The target is a bacterial acyl carrier protein associated with serine palmitoyltransferase. Its binding site spans helices and adjoining loops, mixing hydrophobic side chains with polar and charged ones.

Target sequence: MHEYQIILQALNEILQPFVTRGQAVNEDTDLVADLGLDSLKVMKILESVEDRFDISIPLNVLPDVRTVKDFALQIQKLNEDG

Starting design, an 81-residue minibinder: SPYNPLRVRYEEDGDVPIIIVEDENGEEIILEIERDGDVVTVVVEVDGDIYTLVIYFEEDYVAVNIYDENGNLVEWWVFAR

Computed backbone of the complex, before any changes:
């Protein structure tokens, strides 16, 4: 859980430019329904995540990513494999 | 809508981009995209509901945003090229 919390914190920081100032972001936050992210914004976020964690995220995992938690778990999985 | 969310696939037949839109029942609409630039907009009707697809052709990926009749983003997809 320590690694997950570090990943979640970094992901929250990466998301901040795309959220309304003062809007709470937690692990249950929906990337589309709550944050209004479209495909291009998601790709910018993905690129930032890849840079931050020095990983490569296969695009075919994106359909499985709906919430912030989903994204953090994918990052954790890729770090463990790395 | 009484229908399930859309599922989208991307293929290329030679130089022709193909978008395949299907509902949860597997009913498919095949869209051969006449690409005129890096952004293409296509309107589709799926089971009586109207959607607008905005397709972005980037160097390494194709991104799709799907909007309902009210302009609300309801779905998106990204495909590797």
């Amino acid at each position: 859980m320590h690694e997950y919390q570090i990943i979640l914190q970094a992901l929250n920081e990466i998301l901040q430019p795309f959220v309304t100032r003062g809007q709470a972001v937690n692990e249950d936050t929906d990337l589309v329904a709550d944050l209004g992210l479209d495909s291009l914004k998601v790709m910018k976020i993905l690129e930032s995540v890849e840079d931050r964690f020095d990983i490569s995220i296969p695009l075919n995992v994106l359909p499985d990513v709906r919430t912030v938690k989903d994204f953090a778990l994918q990052i954790q999985k890729l770090n463990e494999d790395g | 809508s009484p229908y399930n969310p859309l599922r989208v696939r991307y293929e290329e037949d030679g130089d022709v981009p193909i978008i395949i839109v299907e509902d949860e029942n597997g009913e498919e609409i095949i869209l051969e995209i006449e690409r005129d630039g890096d952004v293409v907009t296509v309107v589709v009707e799926v089971d009586g509901d109207i959607y607008t697809l905005v397709i972005y052709f980037e160097e390494d990926y194709v991104a799709v945003n799907i909007y309902d009749e009210n302009g609300n983003l309801v779905e998106w997809w990204v495909f590797a090229r």

Initially, the binder's Asn65 lies against the target's Asp38 and hydrogen-bonds to the backbone and side chain of Ser39. Binder Trp76 and Val78 together cover a patch including target Val32, Val42, Met43, Leu59 and Leu62. All structures and binding effects here are computational estimates that only experiments could confirm. Every mutation is made in the binder's best version so far, the current lead.

What happens with aspartate in place of Asn65 and valine in place of Ala80? The ranking is essentially unchanged, so the starting design stays. Asp65 keeps the hydrogen bonds to target Ser39 but brings a negative charge near target Asp38, while Val80 meets target Leu59 more fully. Repulsion and added packing may cancel.

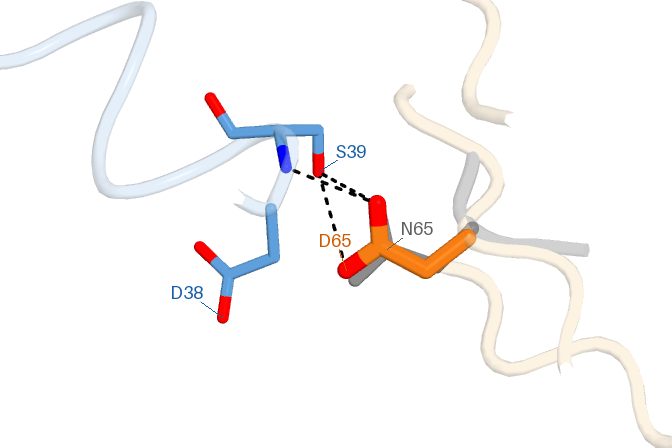
Aspartate in place of Asn65 beside Asp38 and Ser39, with the old side chain gray, the new one orange and target residues blue. Only one of the repeated predictions is pictured each time, with dashes for its possible hydrogen bonds; the text goes by what most predictions agree on, which may be fewer bonds.

How does the design fare with phenylalanine in place of Tyr61 and tyrosine in place of both Leu73 and Trp76? The modelled interface improves, making this the current lead. Leu73 touched only target Asp38, whereas Tyr73 also lies along Val32, Gly36 and Leu37, hydrogen-bonding to the Leu37 backbone. Tyr76 gives up target Leu62, Phe61 stays on target Met43, and binder Glu75 gains a salt bridge to target Arg66. No single mutation can take the credit.

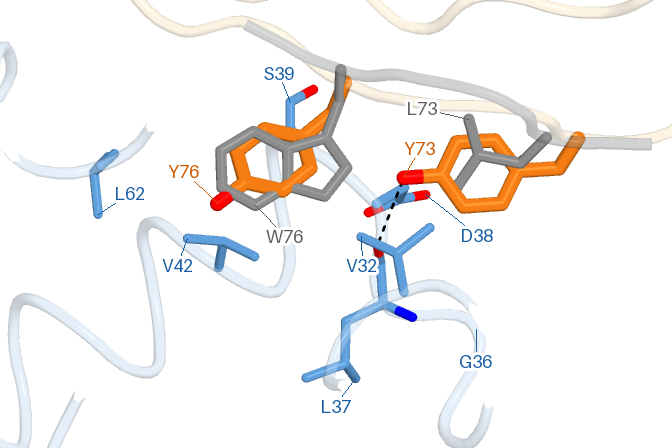
Tyrosines in place of Trp76 and Leu73, near target Val32, Leu37, Asp38 and Leu62.

What does glutamine in place of Tyr76 do? It brings a large predicted loss and is discarded. Tyr76 rested against target Val32, Asp38, Ser39 and Val42, and the variant has no reliable bound arrangement. A flexible polar side chain probably cannot replace the ring's broad surface.

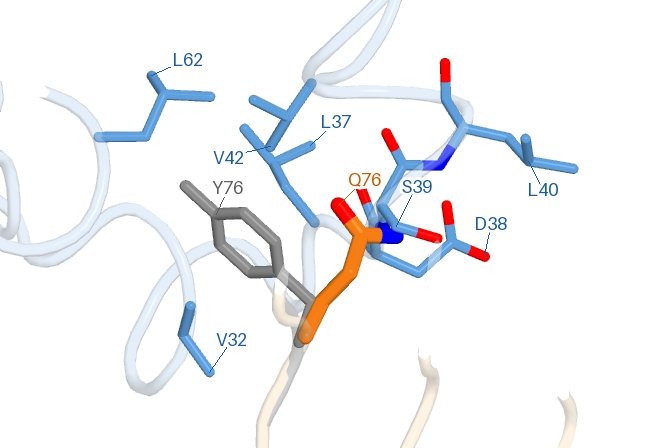
Glutamine in place of Tyr76, overlaid on the earlier pose near target Val32, Ser39 and Val42.

What about restoring leucine in place of Tyr73 and tryptophan in place of Tyr76? This ranks worse, and the current lead stands. Trp76 regains target Leu62, but Leu73 retains only target Asp38, and binder Glu75 loses its salt bridge. Leucine has no hydroxyl to bond with the target's backbone, which may contribute.

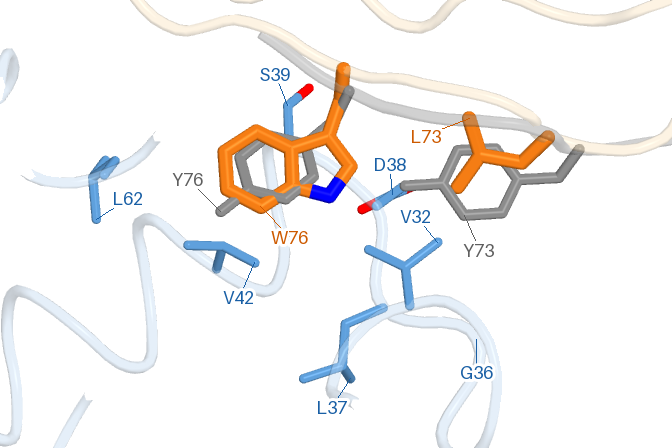
Tryptophan in place of Tyr76 and leucine in place of Tyr73, near target Leu37, Asp38 and Leu62.

What follows from isoleucine in place of Phe61, phenylalanine in place of Tyr73 and tyrosine in place of Val78? Predicted binding is much weaker, and none is kept. The binder cannot be placed with confidence. Losing the hydroxyl at position 73, or forcing a ring between target Met43 and Leu59 where valine sat, could be responsible.

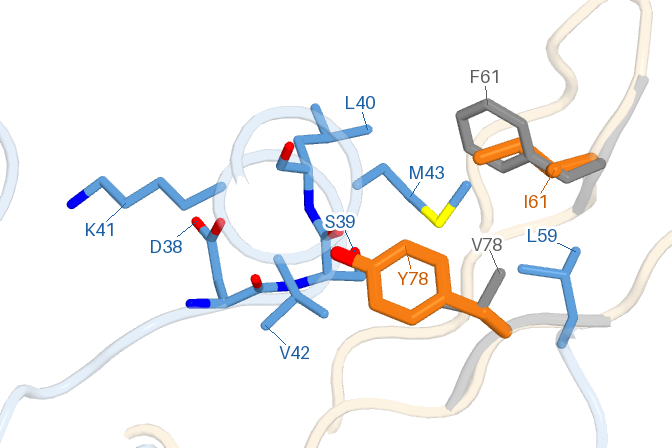
Tyrosine in place of Val78 and isoleucine in place of Phe61, overlaid on the earlier pose near target Met43 and Leu59.

What if asparagine in place of Asp47 accompanies leucine in place of Tyr73 and tryptophan in place of Tyr76? The modelled interface deteriorates, so the set is dropped. Position 47 makes no lasting target contact in either form. Leu73 reaches target Val32 and Asp38, but the hydrogen bond to Leu37 and the salt bridge to Arg66 again disappear.

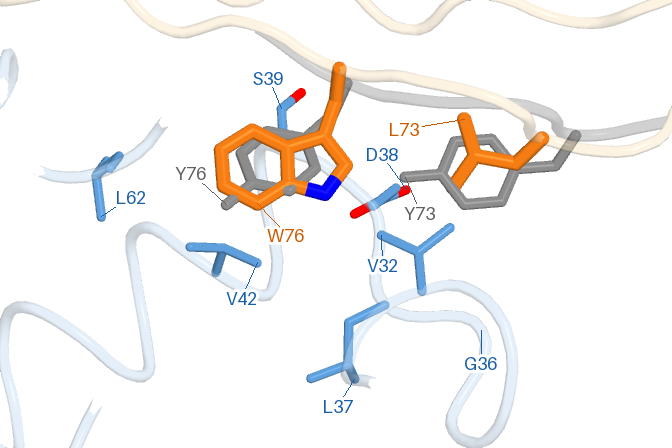
Tryptophan in place of Tyr76 and leucine in place of Tyr73, near target Val32, Leu37 and Asp38.

How do valine in place of Phe61, tyrosine in place of Asn65 and phenylalanine in place of Tyr76 compare? Together they rank far worse and are rejected. No dependable complex emerges. A ring may be too bulky where Asn65 bonded to target Ser39, though either other mutation could matter.

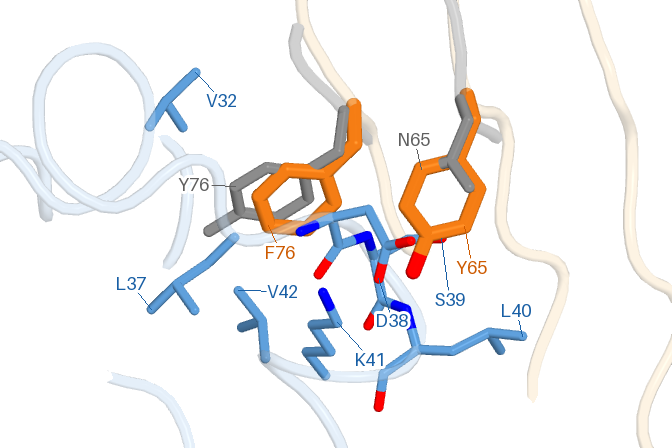
Phenylalanine in place of Tyr76 and tyrosine in place of Asn65, overlaid on the earlier pose near target Asp38 and Ser39.

What comes of tyrosine in place of Phe61, aspartate in place of Glu75 and tryptophan in place of Tyr76? The trial gives a predicted loss, leaving the current lead intact. Tyr61 keeps target Met43 and Trp76 adds target Leu62, but Asp75 forfeits the salt bridge to target Arg66 and merely grazes Val32. The added hydrophobic contact apparently does not compensate.

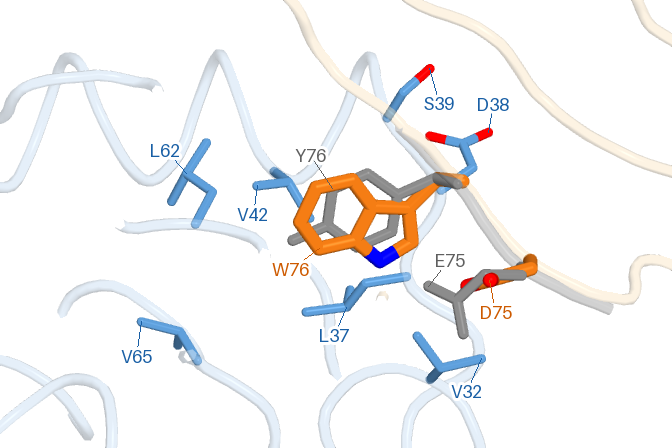
Tryptophan in place of Tyr76 and aspartate in place of Glu75, near target Val32, Val42 and Leu62.

And asparagine in place of Val64, with isoleucine in place of Tyr76? The modelled interface deteriorates sharply, and neither is retained. The variant's placement is uncertain. Val64 only brushed target Ser39, so losing the Tyr76 ring is a plausible cause, although asparagine might also unsettle the binder's strand.

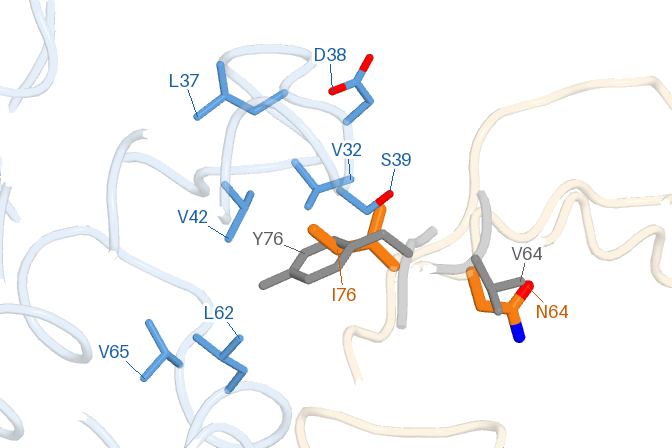
Isoleucine in place of Tyr76 and asparagine in place of Val64, near target Val32, Ser39 and Val42.

What is the effect of isoleucine in place of Val78? Predicted binding is stronger, and this becomes the current lead. Ile78 keeps valine's contacts with target Ser39, Met43 and Leu59 and extends to Val42 and Leu62. The extra carbon appears to fill hydrophobic space while preserving the branched shape that suits a strand.

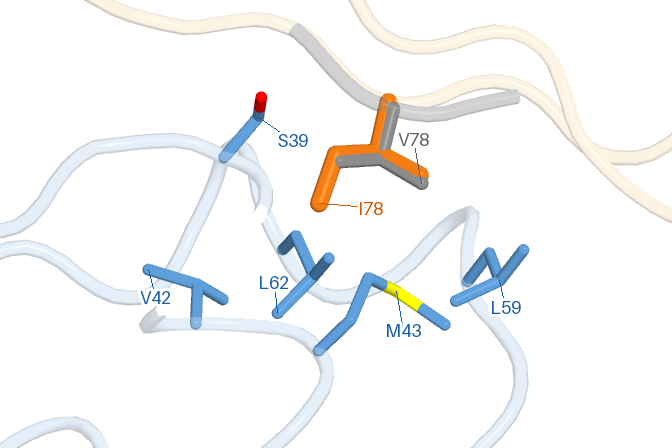
Isoleucine in place of Val78, among target Ser39, Val42, Met43, Leu59 and Leu62.

Where does a trial of leucine in place of Tyr73 and tyrosine in place of Glu75 land? It ranks worse and is set aside. Leu73 loses target Gly36 and Leu37, including the backbone hydrogen bond, and neutral Tyr75 only skims Arg66, glutamate's salt-bridge partner on the target. These losses seem to outweigh a new contact between binder Phe61 and target Leu40.

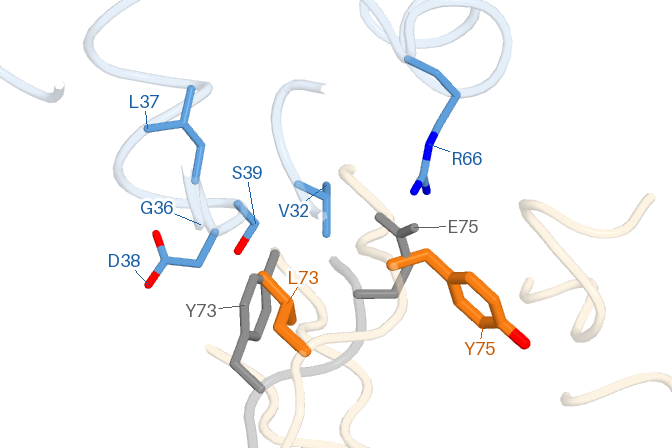
Leucine in place of Tyr73 and tyrosine in place of Glu75, near target Gly36, Leu37 and Arg66.

What does tryptophan in place of Tyr76 do alone? Predicted binding is far weaker, so tyrosine stays. Trp76 keeps target Val32, Asp38, Ser39 and Val42 and adds Leu62, so the contacts do not explain the loss. Perhaps the larger ring crowds binder Ile78, which now also reaches that leucine.

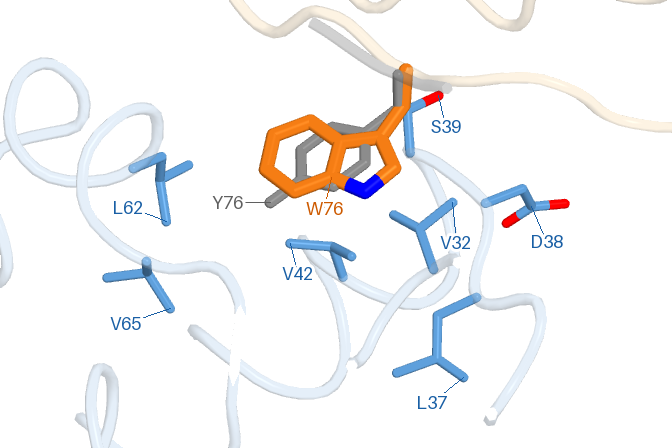
Tryptophan in place of Tyr76, near target Val32, Asp38, Val42 and Leu62.

How does the design respond to lysine in place of Asn65 and tryptophan in place of Glu75? The predicted loss is large, and both are abandoned. Lysine might seem suited to target Asp38, but no trustworthy bound structure results. Removing both the amide that bonds to target Ser39 and the charge that pairs with target Arg66 is a likely cause.

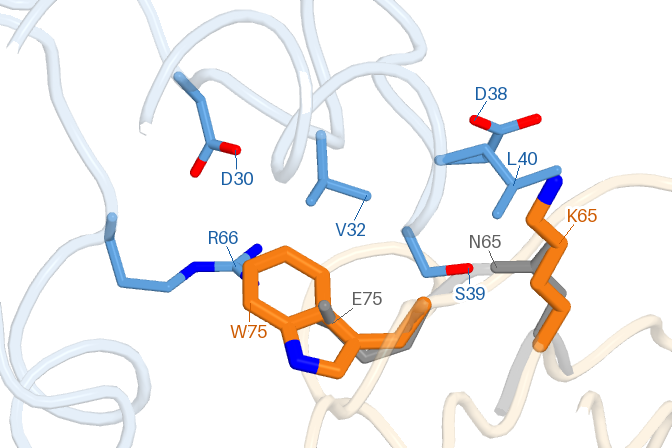
Tryptophan in place of Glu75 and lysine in place of Asn65, overlaid on the earlier pose near target Asp38, Ser39 and Arg66.

What about aspartate in place of Glu75 with tyrosine in place of Trp77? The pair ranks better and enters the current lead. Asp75 leaves target Val32 but holds the salt bridge to Arg66, unlike in its earlier trial. Trp77 lay against target Pro63, whereas Tyr77 just grazes target Ser39. These contacts offer no clear reason for the gain.

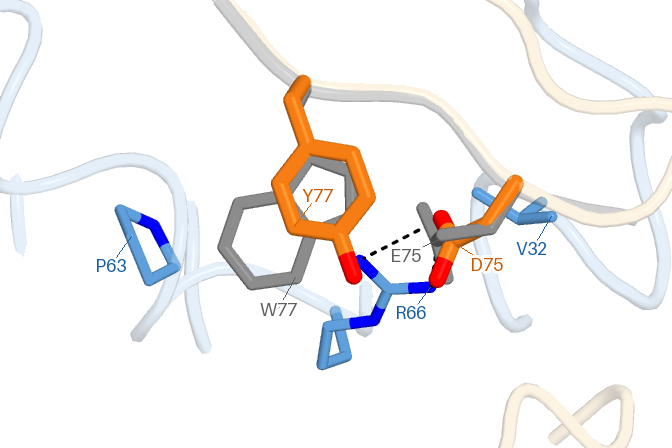
Aspartate in place of Glu75 and tyrosine in place of Trp77, near target Val32, Pro63 and Arg66.

What results from isoleucine in place of Leu6? Predicted binding is about the same, and leucine remains. Neither side chain, on the binder's first strand, steadily touches the target.

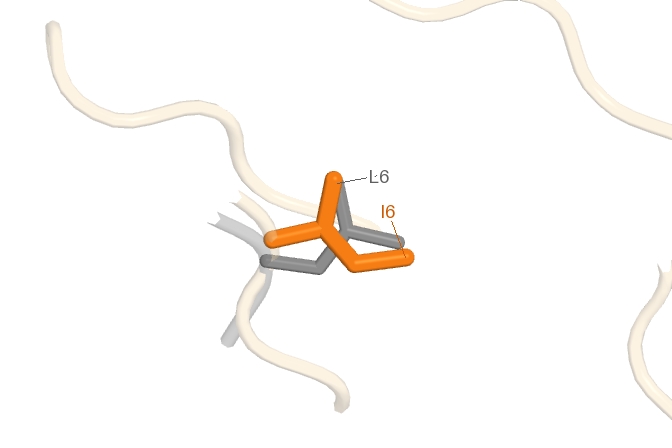
Isoleucine in place of Leu6, with no target residue near enough to draw.

What happens with leucine in place of both Phe61 and Tyr73, plus arginine in place of Asn65? The variant ranks far worse and is not carried forward. Its binding geometry is unresolved. The replaced residues engaged target Met43, the Leu37 backbone and Ser39, respectively, so the damage may be spread across the site.

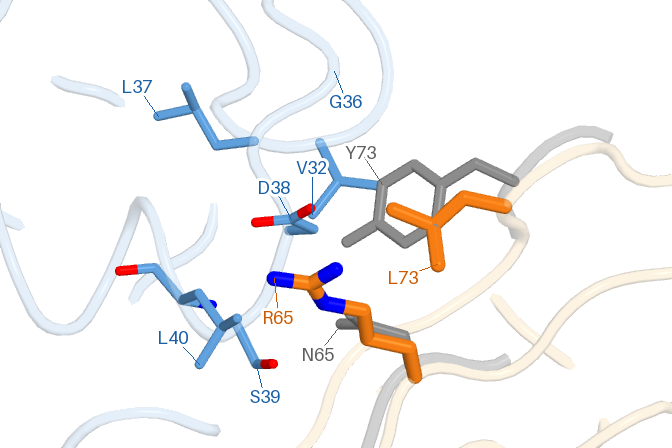
Leucine in place of Tyr73 and arginine in place of Asn65, overlaid on the earlier pose near target Leu37, Asp38 and Ser39.

How do methionine in place of Tyr56 and phenylalanine in place of Glu58 fare? They bring a predicted gain and join the current lead. Met56 preserves tyrosine's contact with target Leu40, and Phe58 settles against that leucine from a loop where glutamate had no steady partner. Fuller burial of Leu40 may explain the gain, though neither mutation is tested alone.

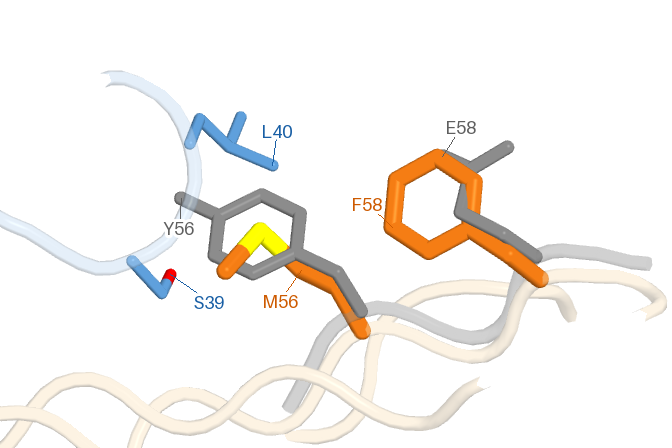
Methionine in place of Tyr56 and phenylalanine in place of Glu58, near target Ser39 and Leu40.

This design is the best overall, ranking far better than the start with a confidently predicted interface. It carries Met56, Phe58, Phe61, Tyr73, Asp75, Tyr76, Tyr77 and Ile78.

Final sequence: SPYNPLRVRYEEDGDVPIIIVEDENGEEIILEIERDGDVVTVVVEVDGDIYTLVIMFFEDFVAVNIYDENGNYVDYYIFAR

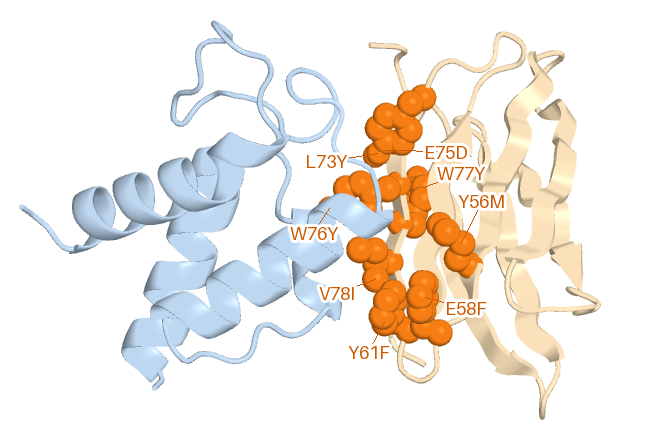
The final complex, with the target pale blue, the binder pale orange and side chains that differ from the start as orange spheres.

The predictions favor a binder that combines polar anchors with closely fitted hydrophobic packing. Asn65 bonds to target Ser39, Tyr73 bonds to the backbone of target Leu37, and an acidic residue at 75 pairs with target Arg66. Single mutations give the clearest evidence, supporting tyrosine at 76 over target Val32 and Val42, and isoleucine at 78 against target Met43, Leu59 and Leu62. Hydrophobic side chains at 56, 58 and 61 cover target Leu40 and Met43, though their support comes only from combined mutations.

The predictions disfavor glutamine or tryptophan at binder position 76. Less certainly, since other mutations accompany them, they also argue against leucine at 73, aromatic residues at 75 or 78, and long or bulky side chains at 65.